# A nanobody against the REDY-like protein HapK

Target, HapK from Amnibacterium: MLRAVYVRTLKEGVTDDEYIDAWMPEGTAREDYPARVTVSHSTVDERSTVTVFEFEGDPEHVLDDLGALVRPDWRDRVGALVEHTDVETIFVETVSYGSVEAPASA

Starting nanobody, numbered sequentially along the chain: QVQLQESGGGLVQPGGSLRLSCAASGSSISKYYVGWYRQPPGKQREWVATIGVRGAAEYADSVKGRFAISRDNAKNTVYLQMNDLKPEDTAVYYCNADNFIDNSWGQGTQVTVSS

Modelled complex:
Amino acid sequence: MLRAVYVRTLKEGVTDDEYIDAWMPEGTAREDYPARVTVSHSTVDERSTVTVFEFEGDPEHVLDDLGALVRPDWRDRVGALVEHTDVETIFVETVSYGSVEAPASA
Amino acid sequence: QVQLQESGGGLVQPGGSLRLSCAASGSSISKYYVGWYRQPPGKQREWVATIGVRGAAEYADSVKGRFAISRDNAKNTVYLQMNDLKPEDTAVYYCNADNFIDNSWGQGTQVTVSS
């Protein structure tokens, strides 16, 4: 399990849909997306967000896996919506335990 | 840390061709997604083309069929072949290397398409 983690402060008035659309490939439905993505907002500064891409893959092929998850121009499109970025990095999961309830079907 | 230098720009007539080069140093370009971007006079920078680490290429609609991006990891270089050039292709062209943790930009090369 790999996690690409982005901690970003969004510009004033940027919505989650605008933000997600900046990197989401055209013609891909969220239900068909080959990774789990979460976008979370700070409880103390709503413009401070963390985006996590969770996907199965080999750390040696992480660039191919991430490249398939985003638009080719995502860096410029996301950058236009972001005031600053505090974290950009990729983690490999080494320990996992416990369970969480599956998201409700829409 | 990868450093990038563009070359191959110049003045060309409409319908002409140019080949841009993005030479990398300081690190291997093989570990990066490489994109070409352009900034037309008085406009914001726009995406042109991207090549993935295994050579898959994607293009902006405005350049499909006319431009071709390629990579040569042995020469540590990425190319943009530009054919059937039009006045609206006039811009400073930049390459960008991005590994999803960090990115680097070249300083740009001027392409001018004028009769």

All structures and changes in binding described here were computed, not measured.

## 1. K31R+T50V

The K31R+T50V mutant showed essentially unchanged predicted binding. Binder position 31, in CDR1, only grazed target L63 as either lysine or arginine, and position 50, in CDR2, stayed at the fringe of target P72. Conservative edits at such marginal contacts apparently mattered little, and the starting design remained the current lead.

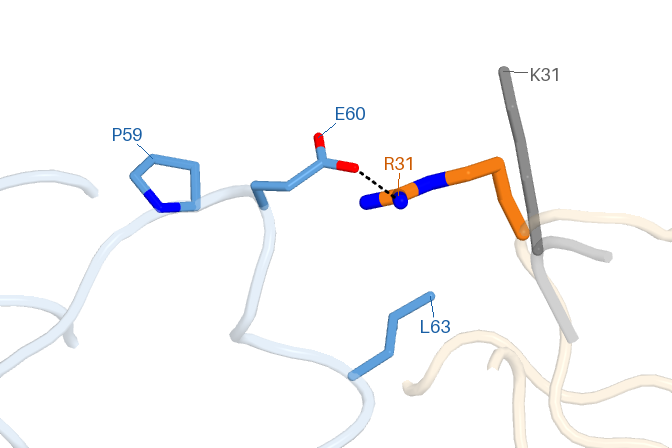
K31R near target P59, E60 and L63, with the old side chain gray, the new one orange and the target's residues blue. Dashes in these pictures mark polar contacts in a single prediction; the text follows the consensus of the predictions, so the two can differ.

## 2. D98E+I101L

D98E+I101L made predicted binding much weaker. In the current lead's CDR3, D98 formed a salt bridge with target R75, and I101 packed against target I90. The mutant could not be placed reliably on the target. Since charge and hydrophobicity were preserved, side-chain length or branching may have mattered, though the edits could not be separated.

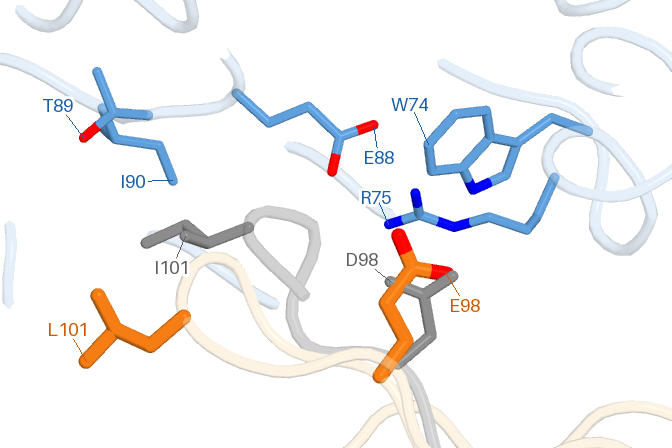
D98E+I101L laid onto the earlier design's pose, with target W74, R75, E88, T89 and I90.

## 3. Y33R+F100L

In the calculations, Y33R+F100L underperformed the current lead and gave no dependable binding geometry. Binder Y33, in CDR1, had rested on target L63 and G67. Binder F100, in CDR3, had lain against target L66, G67, V70 and W74, its backbone hydrogen-bonded to target Y6. A charge beside this nonpolar surface or the loss of the phenyl ring could each have been responsible.

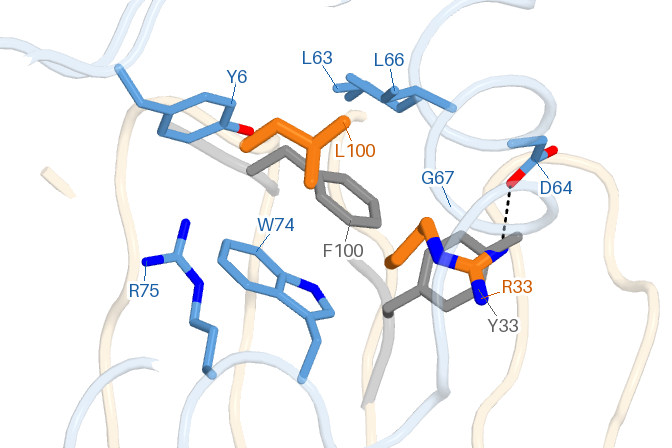
Y33R+F100L with target Y6, L63, L66, G67 and W74.

## 4. F100N+D102E

F100N+D102E was a large predicted regression, with no clear pose. Binder D102, in CDR3, had made only glancing contact with target R75 and E88. The likelier cause was therefore position 100, where a small polar amide would be a poor substitute for a ring among hydrophobic side chains.

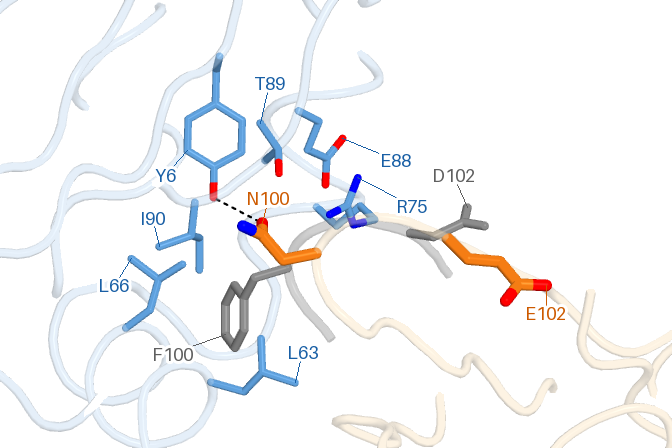
F100N+D102E with target Y6, L63, L66, R75 and E88.

## 5. T50Y+V53W

The T50Y+V53W mutant was expected to bind far worse, and its placement was uncertain. Both edits enlarged small CDR2 residues: T50 at the edge of target P72, and V53 against target L63. One or both rings may have been too bulky for the available space.

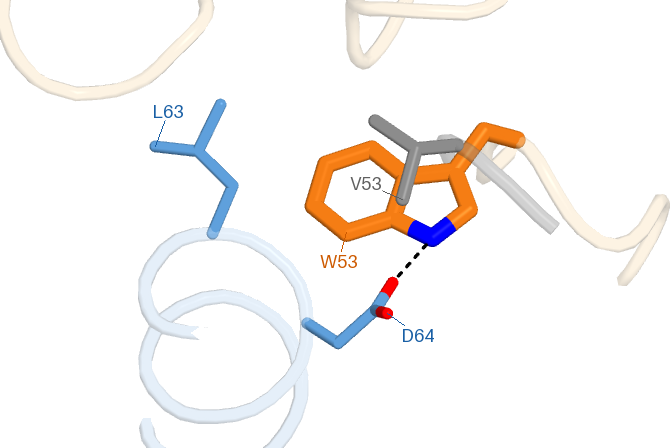
V53W beside target L63 and D64.

## 6. F100R+D102E

With F100R+D102E, the modelled binder held the target much less firmly and found no convincing pose. Arginine offered the length that asparagine lacked, but burying its charge against target L66, V70 and W74 would be costly. Because D102E accompanied both edits, its share of the losses remained unknown.

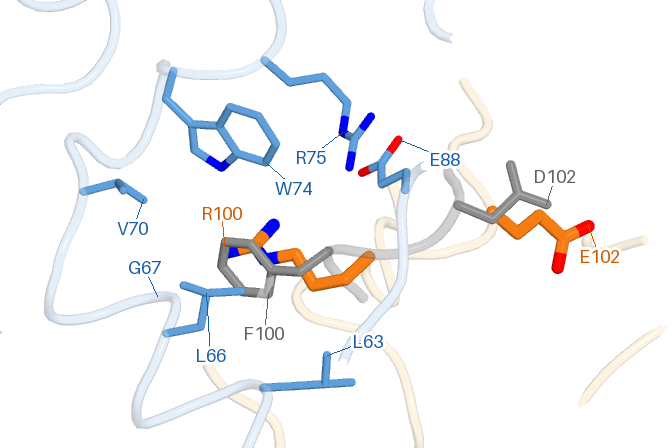
F100R+D102E with target L66, V70, W74, R75 and E88.

## 7. Y33F

The Y33F mutant showed about the same predicted binding as the current lead. The ring still lay on target L63 and G67, and binder N99 also came against L63. The tyrosine hydroxyl thus seemed dispensable in this setting. The edit was not kept.

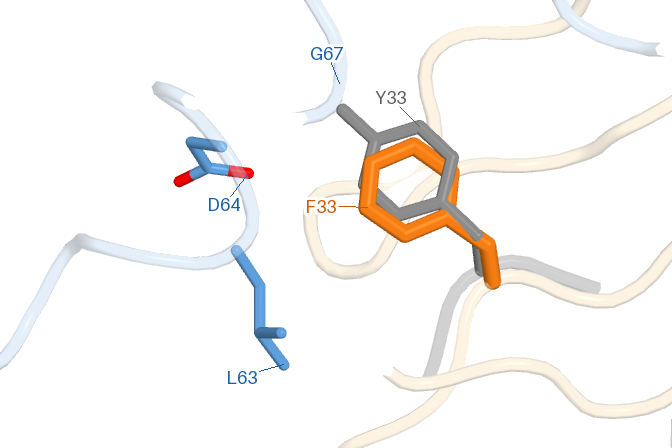
Y33F beside target L63, D64 and G67.

## 8. G52Y+I101Q

G52Y+I101Q made predicted binding stronger, and the mutant became the current lead. In CDR2, G52 had lacked a steady contact, whereas tyrosine covered target G67, where the absence of a side chain leaves room for a ring against the helix. In CDR3, Q101 retained isoleucine's packing on target I90, extended it to T89, and hydrogen-bonded to T89 and the I90 backbone. An amide suits the exposed polar groups of a strand.

Elsewhere, binder Y33 exchanged its contact with target G67 for a hydrogen bond to target W74, while binder Y37 and N99 met target D73 and L63, respectively. Either edit could have contributed to the gain.

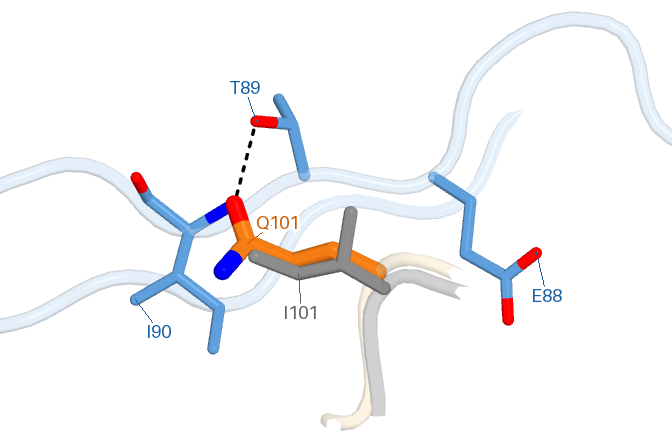
I101Q beside target E88, T89 and I90.

## 9. D102G

D102G outperformed the current lead in the calculations and replaced it. The binder's aspartate had only brushed target R75, while glycine made a backbone hydrogen bond to target E88. Binder Y37 lost contact with target D73. Removing a carboxylate near E88, or giving the loop more freedom, plausibly let CDR3 settle against the strand.

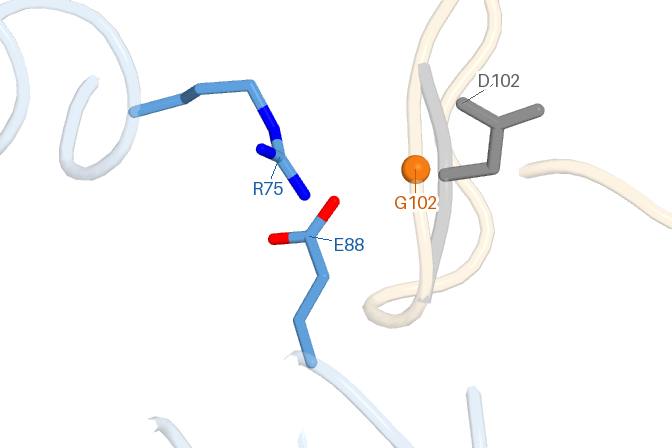
D102G with target R75 and E88.

## 10. R54S+F100V

R54S+F100V marked a large predicted step back. Binder R54, in CDR2, had lain against target H61 and D64 and hydrogen-bonded to both; serine kept hydrogen bonds only to D64. V100 preserved the backbone bond to target Y6 and touched target L63, L66 and I90, but no longer reached G67, V70 or W74. The bond from binder G102 to target E88 also disappeared. Both shorter side chains covered less of the target, which new contacts elsewhere apparently did not offset.

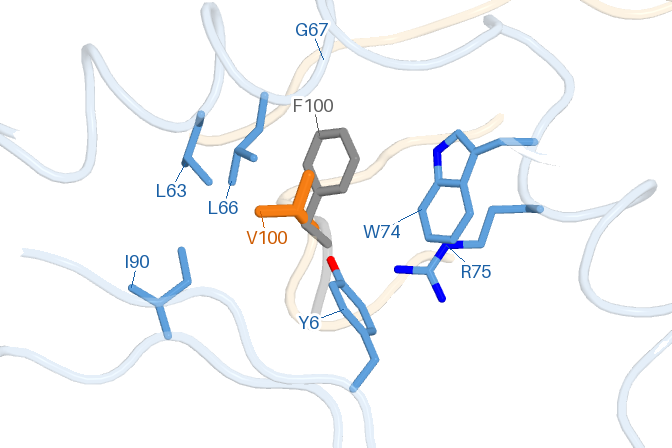
F100V with target Y6, L63, L66, G67, W74 and I90.

## 11. Y52L+V53Y

The Y52L+V53Y mutant was expected to bind worse. Leucine made no lasting contact where binder Y52 had covered target G67. Y53 packed on target L63 and D64 but lacked valine's backbone hydrogen bond to D64. Neighboring R54 lost its own backbone bond to D64 and its packing on target H61, and binder Y33 lost its bond to target W74. Moving the ring one position along seemed to disturb how CDR2 sat on the helix.

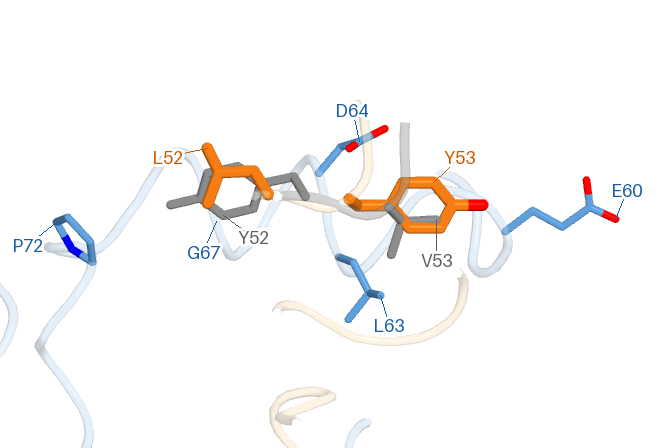
Y52L+V53Y with target L63, D64 and G67.

## 12. Y33I+N103D

With Y33I+N103D, the modelled binder held the target more firmly, and this mutant became the current lead. I33 gave up tyrosine's hydrogen bond to target W74 for nonpolar packing on target L63. In CDR3, N103 had already lain against target R75; the similarly shaped aspartate kept that contact and added a salt bridge, joining binder D98 at the same arginine. Both changes were chemically well matched, and neither was tested alone.

Binder Y52 took over from R54 in packing on target D64. The hydrogen bond from binder G102 to target E88 was lost, suggesting that it was not essential.

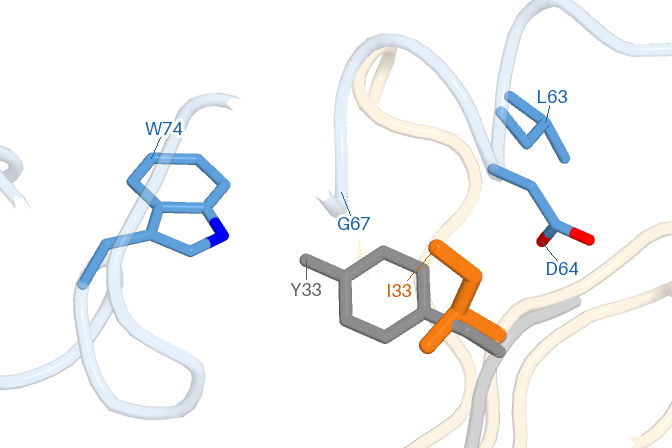
Y33I with target L63, D64, G67 and W74.

## 13. N99D+Q101T

The N99D+Q101T mutant showed little change in predicted binding and was not adopted. CDR3 position 99 stayed against target L63. T101 still packed on target T89 and I90, but lacked glutamine's hydrogen bonds and its contact with target E88. Binder E58 newly met target P72. Unless these changes offset one another, packing along the strand mattered more than the hydrogen bonds.

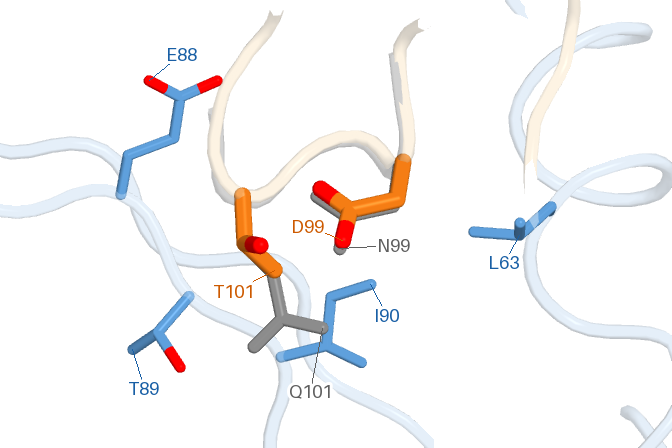
N99D+Q101T with target L63, E88, T89 and I90.

## 14. Y32N+D98S

Y32N+D98S made predicted binding far weaker. CDR1 position 32 remained marginal to target L63. Binder S98 still touched target R75 but could not form a salt bridge. Binder F100 shifted toward target V62 and I90, losing L66 and its backbone bond to Y6, and binder N99 left target L63. Together with the second mutant, this suggested that D98 helps position CDR3, although Y32 might also have supported the loops.

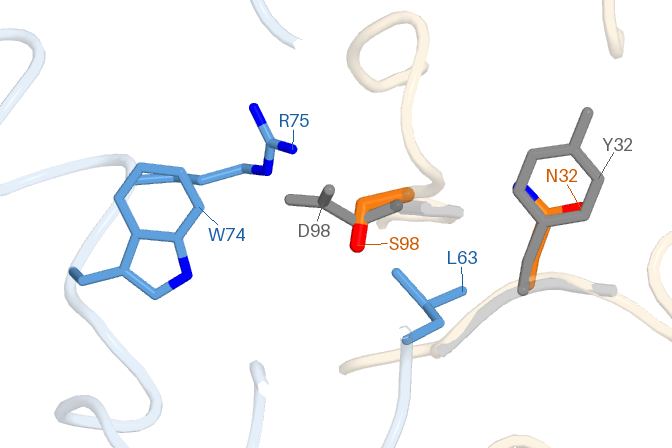
Y32N+D98S with target L63, W74 and R75.

## 15. Y52N+R54H

In the calculations, Y52N+R54H fell far short of the current lead. Asparagine kept no steady contact in place of binder Y52's packing on target D64 and G67. H54 hydrogen-bonded to target D64, but arginine's backbone bond to it and packing on target H61 were gone. Binder V53 lost its backbone bond to D64 as well, and binder N99 left target L63. CDR2 appeared to have lost much of its hold on the helix.

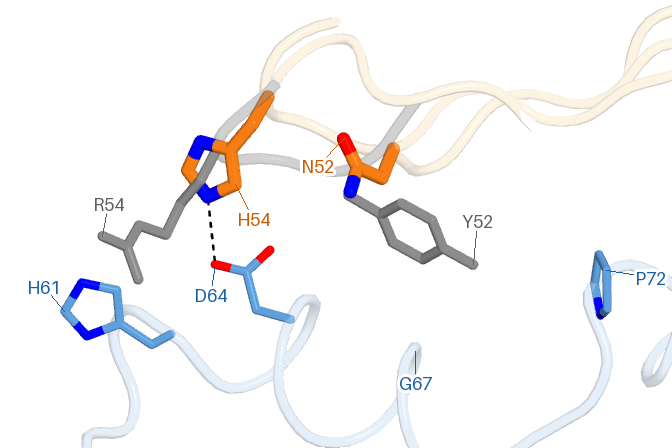
Y52N+R54H with target H61, D64 and G67.

## 16. V53N+F100W

V53N+F100W was a predicted regression. Binder N53 preserved valine's contacts with target L63 and D64. W100 retained all of phenylalanine's contacts and added a hydrogen bond to the target L63 backbone. Binder R54 even gained salt bridges to target D64 and D65, although binder N99 left L63. The contacts did not explain the outcome; a crowded indole or a polar amide against leucine may have carried a cost.

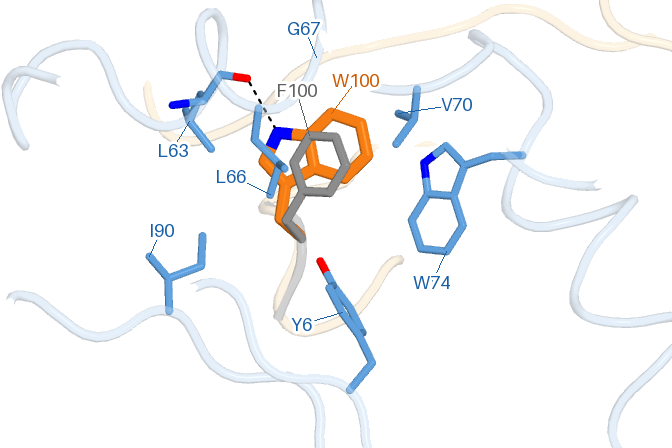
F100W with target Y6, L63, L66, G67, V70 and W74.

## 17. E58I

The E58I mutant was expected to bind about equally well and was not kept. At this CDR2 position, isoleucine packed on target P72, which glutamate had scarcely reached. However, binder W47 lost contact with target D73, and binder Q101 lost its bond to the target I90 backbone. The small hydrophobic gain may have been cancelled.

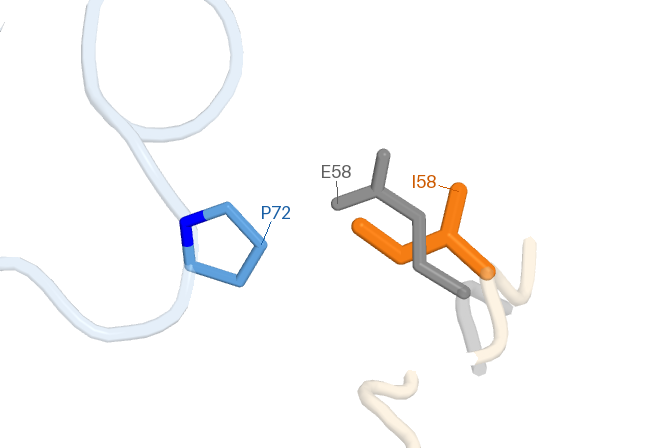
E58I beside target P72.

## 18. Q101D+D103R

With Q101D+D103R, the modelled binder held the target far less firmly. D101 gave up glutamine's packing and hydrogen bonds along the target strand, only skimming target R75 and the like-charged E88. R103 formed a salt bridge with target D76, but put a positive charge beside target R75, where aspartate had supplied attraction. Binder F100 also lost target V70 and its bond to Y6. Both new charges were probably mismatched to their surroundings.

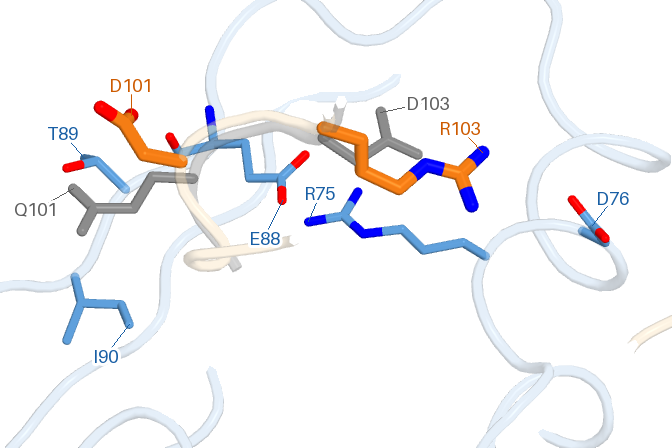
Q101D+D103R with target R75, D76, E88, T89 and I90.

## 19. Y52K

The Y52K mutant showed poorer predicted binding. Lysine touched target D64 but left G67 uncovered, and a new salt bridge from binder R54 to D64 did not make up the difference. This single edit supported what the leucine and asparagine mutants had suggested: the tyrosine ring contributes by lying against the helix at G67.

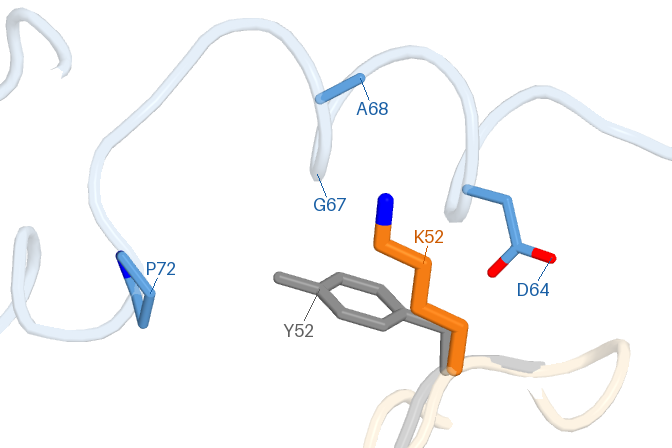
Y52K with target D64, G67, A68 and P72.

## What HapK asks of a binder

The best design overall was mutant 12, carrying Y33I+G52Y+I101Q+D102G+N103D. It had a confidently modelled interface and was predicted to bind far better than the starting nanobody.

Final sequence: QVQLQESGGGLVQPGGSLRLSCAASGSSISKYIVGWYRQPPGKQREWVATIYVRGAAEYADSVKGRFAISRDNAKNTVYLQMNDLKPEDTAVYYCNADNFQGDSWGQGTQVTVSS

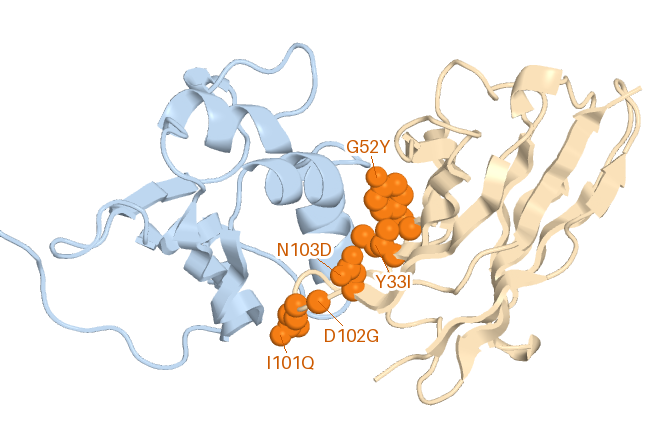
The final complex, with the target pale blue, the binder pale orange and side chains that differ from the start as orange spheres.

The predictions favored phenylalanine at binder position 100, against target L63, L66, G67, V70 and W74, with its backbone bonded to Y6. Every mutant that replaced it fared worse, though each carried a second edit. Around it, they favored tyrosine at 52 over target G67, nonpolar contact with target L63 from I33 and V53, and arginine at 54 reaching target H61.

Target R75 was best served by aspartates at binder positions 98 and 103. Along the target's E88–I90 strand, the predictions favored an uncharged residue at 101, either glutamine or threonine, followed by glycine at 102. Framework R45, paired with target D76, and W47, against target P72 and D73, completed the interface but were never varied.

The predictions argued against losing the ring at binder position 52 and, less directly, against bulky rings at 50 and 53, shorter residues at 54, a negative charge at 101 and a positive one at 103. Edits at peripheral positions 31 and 58 offered little, and additional hydrogen bonds or salt bridges did not by themselves ensure better predicted binding.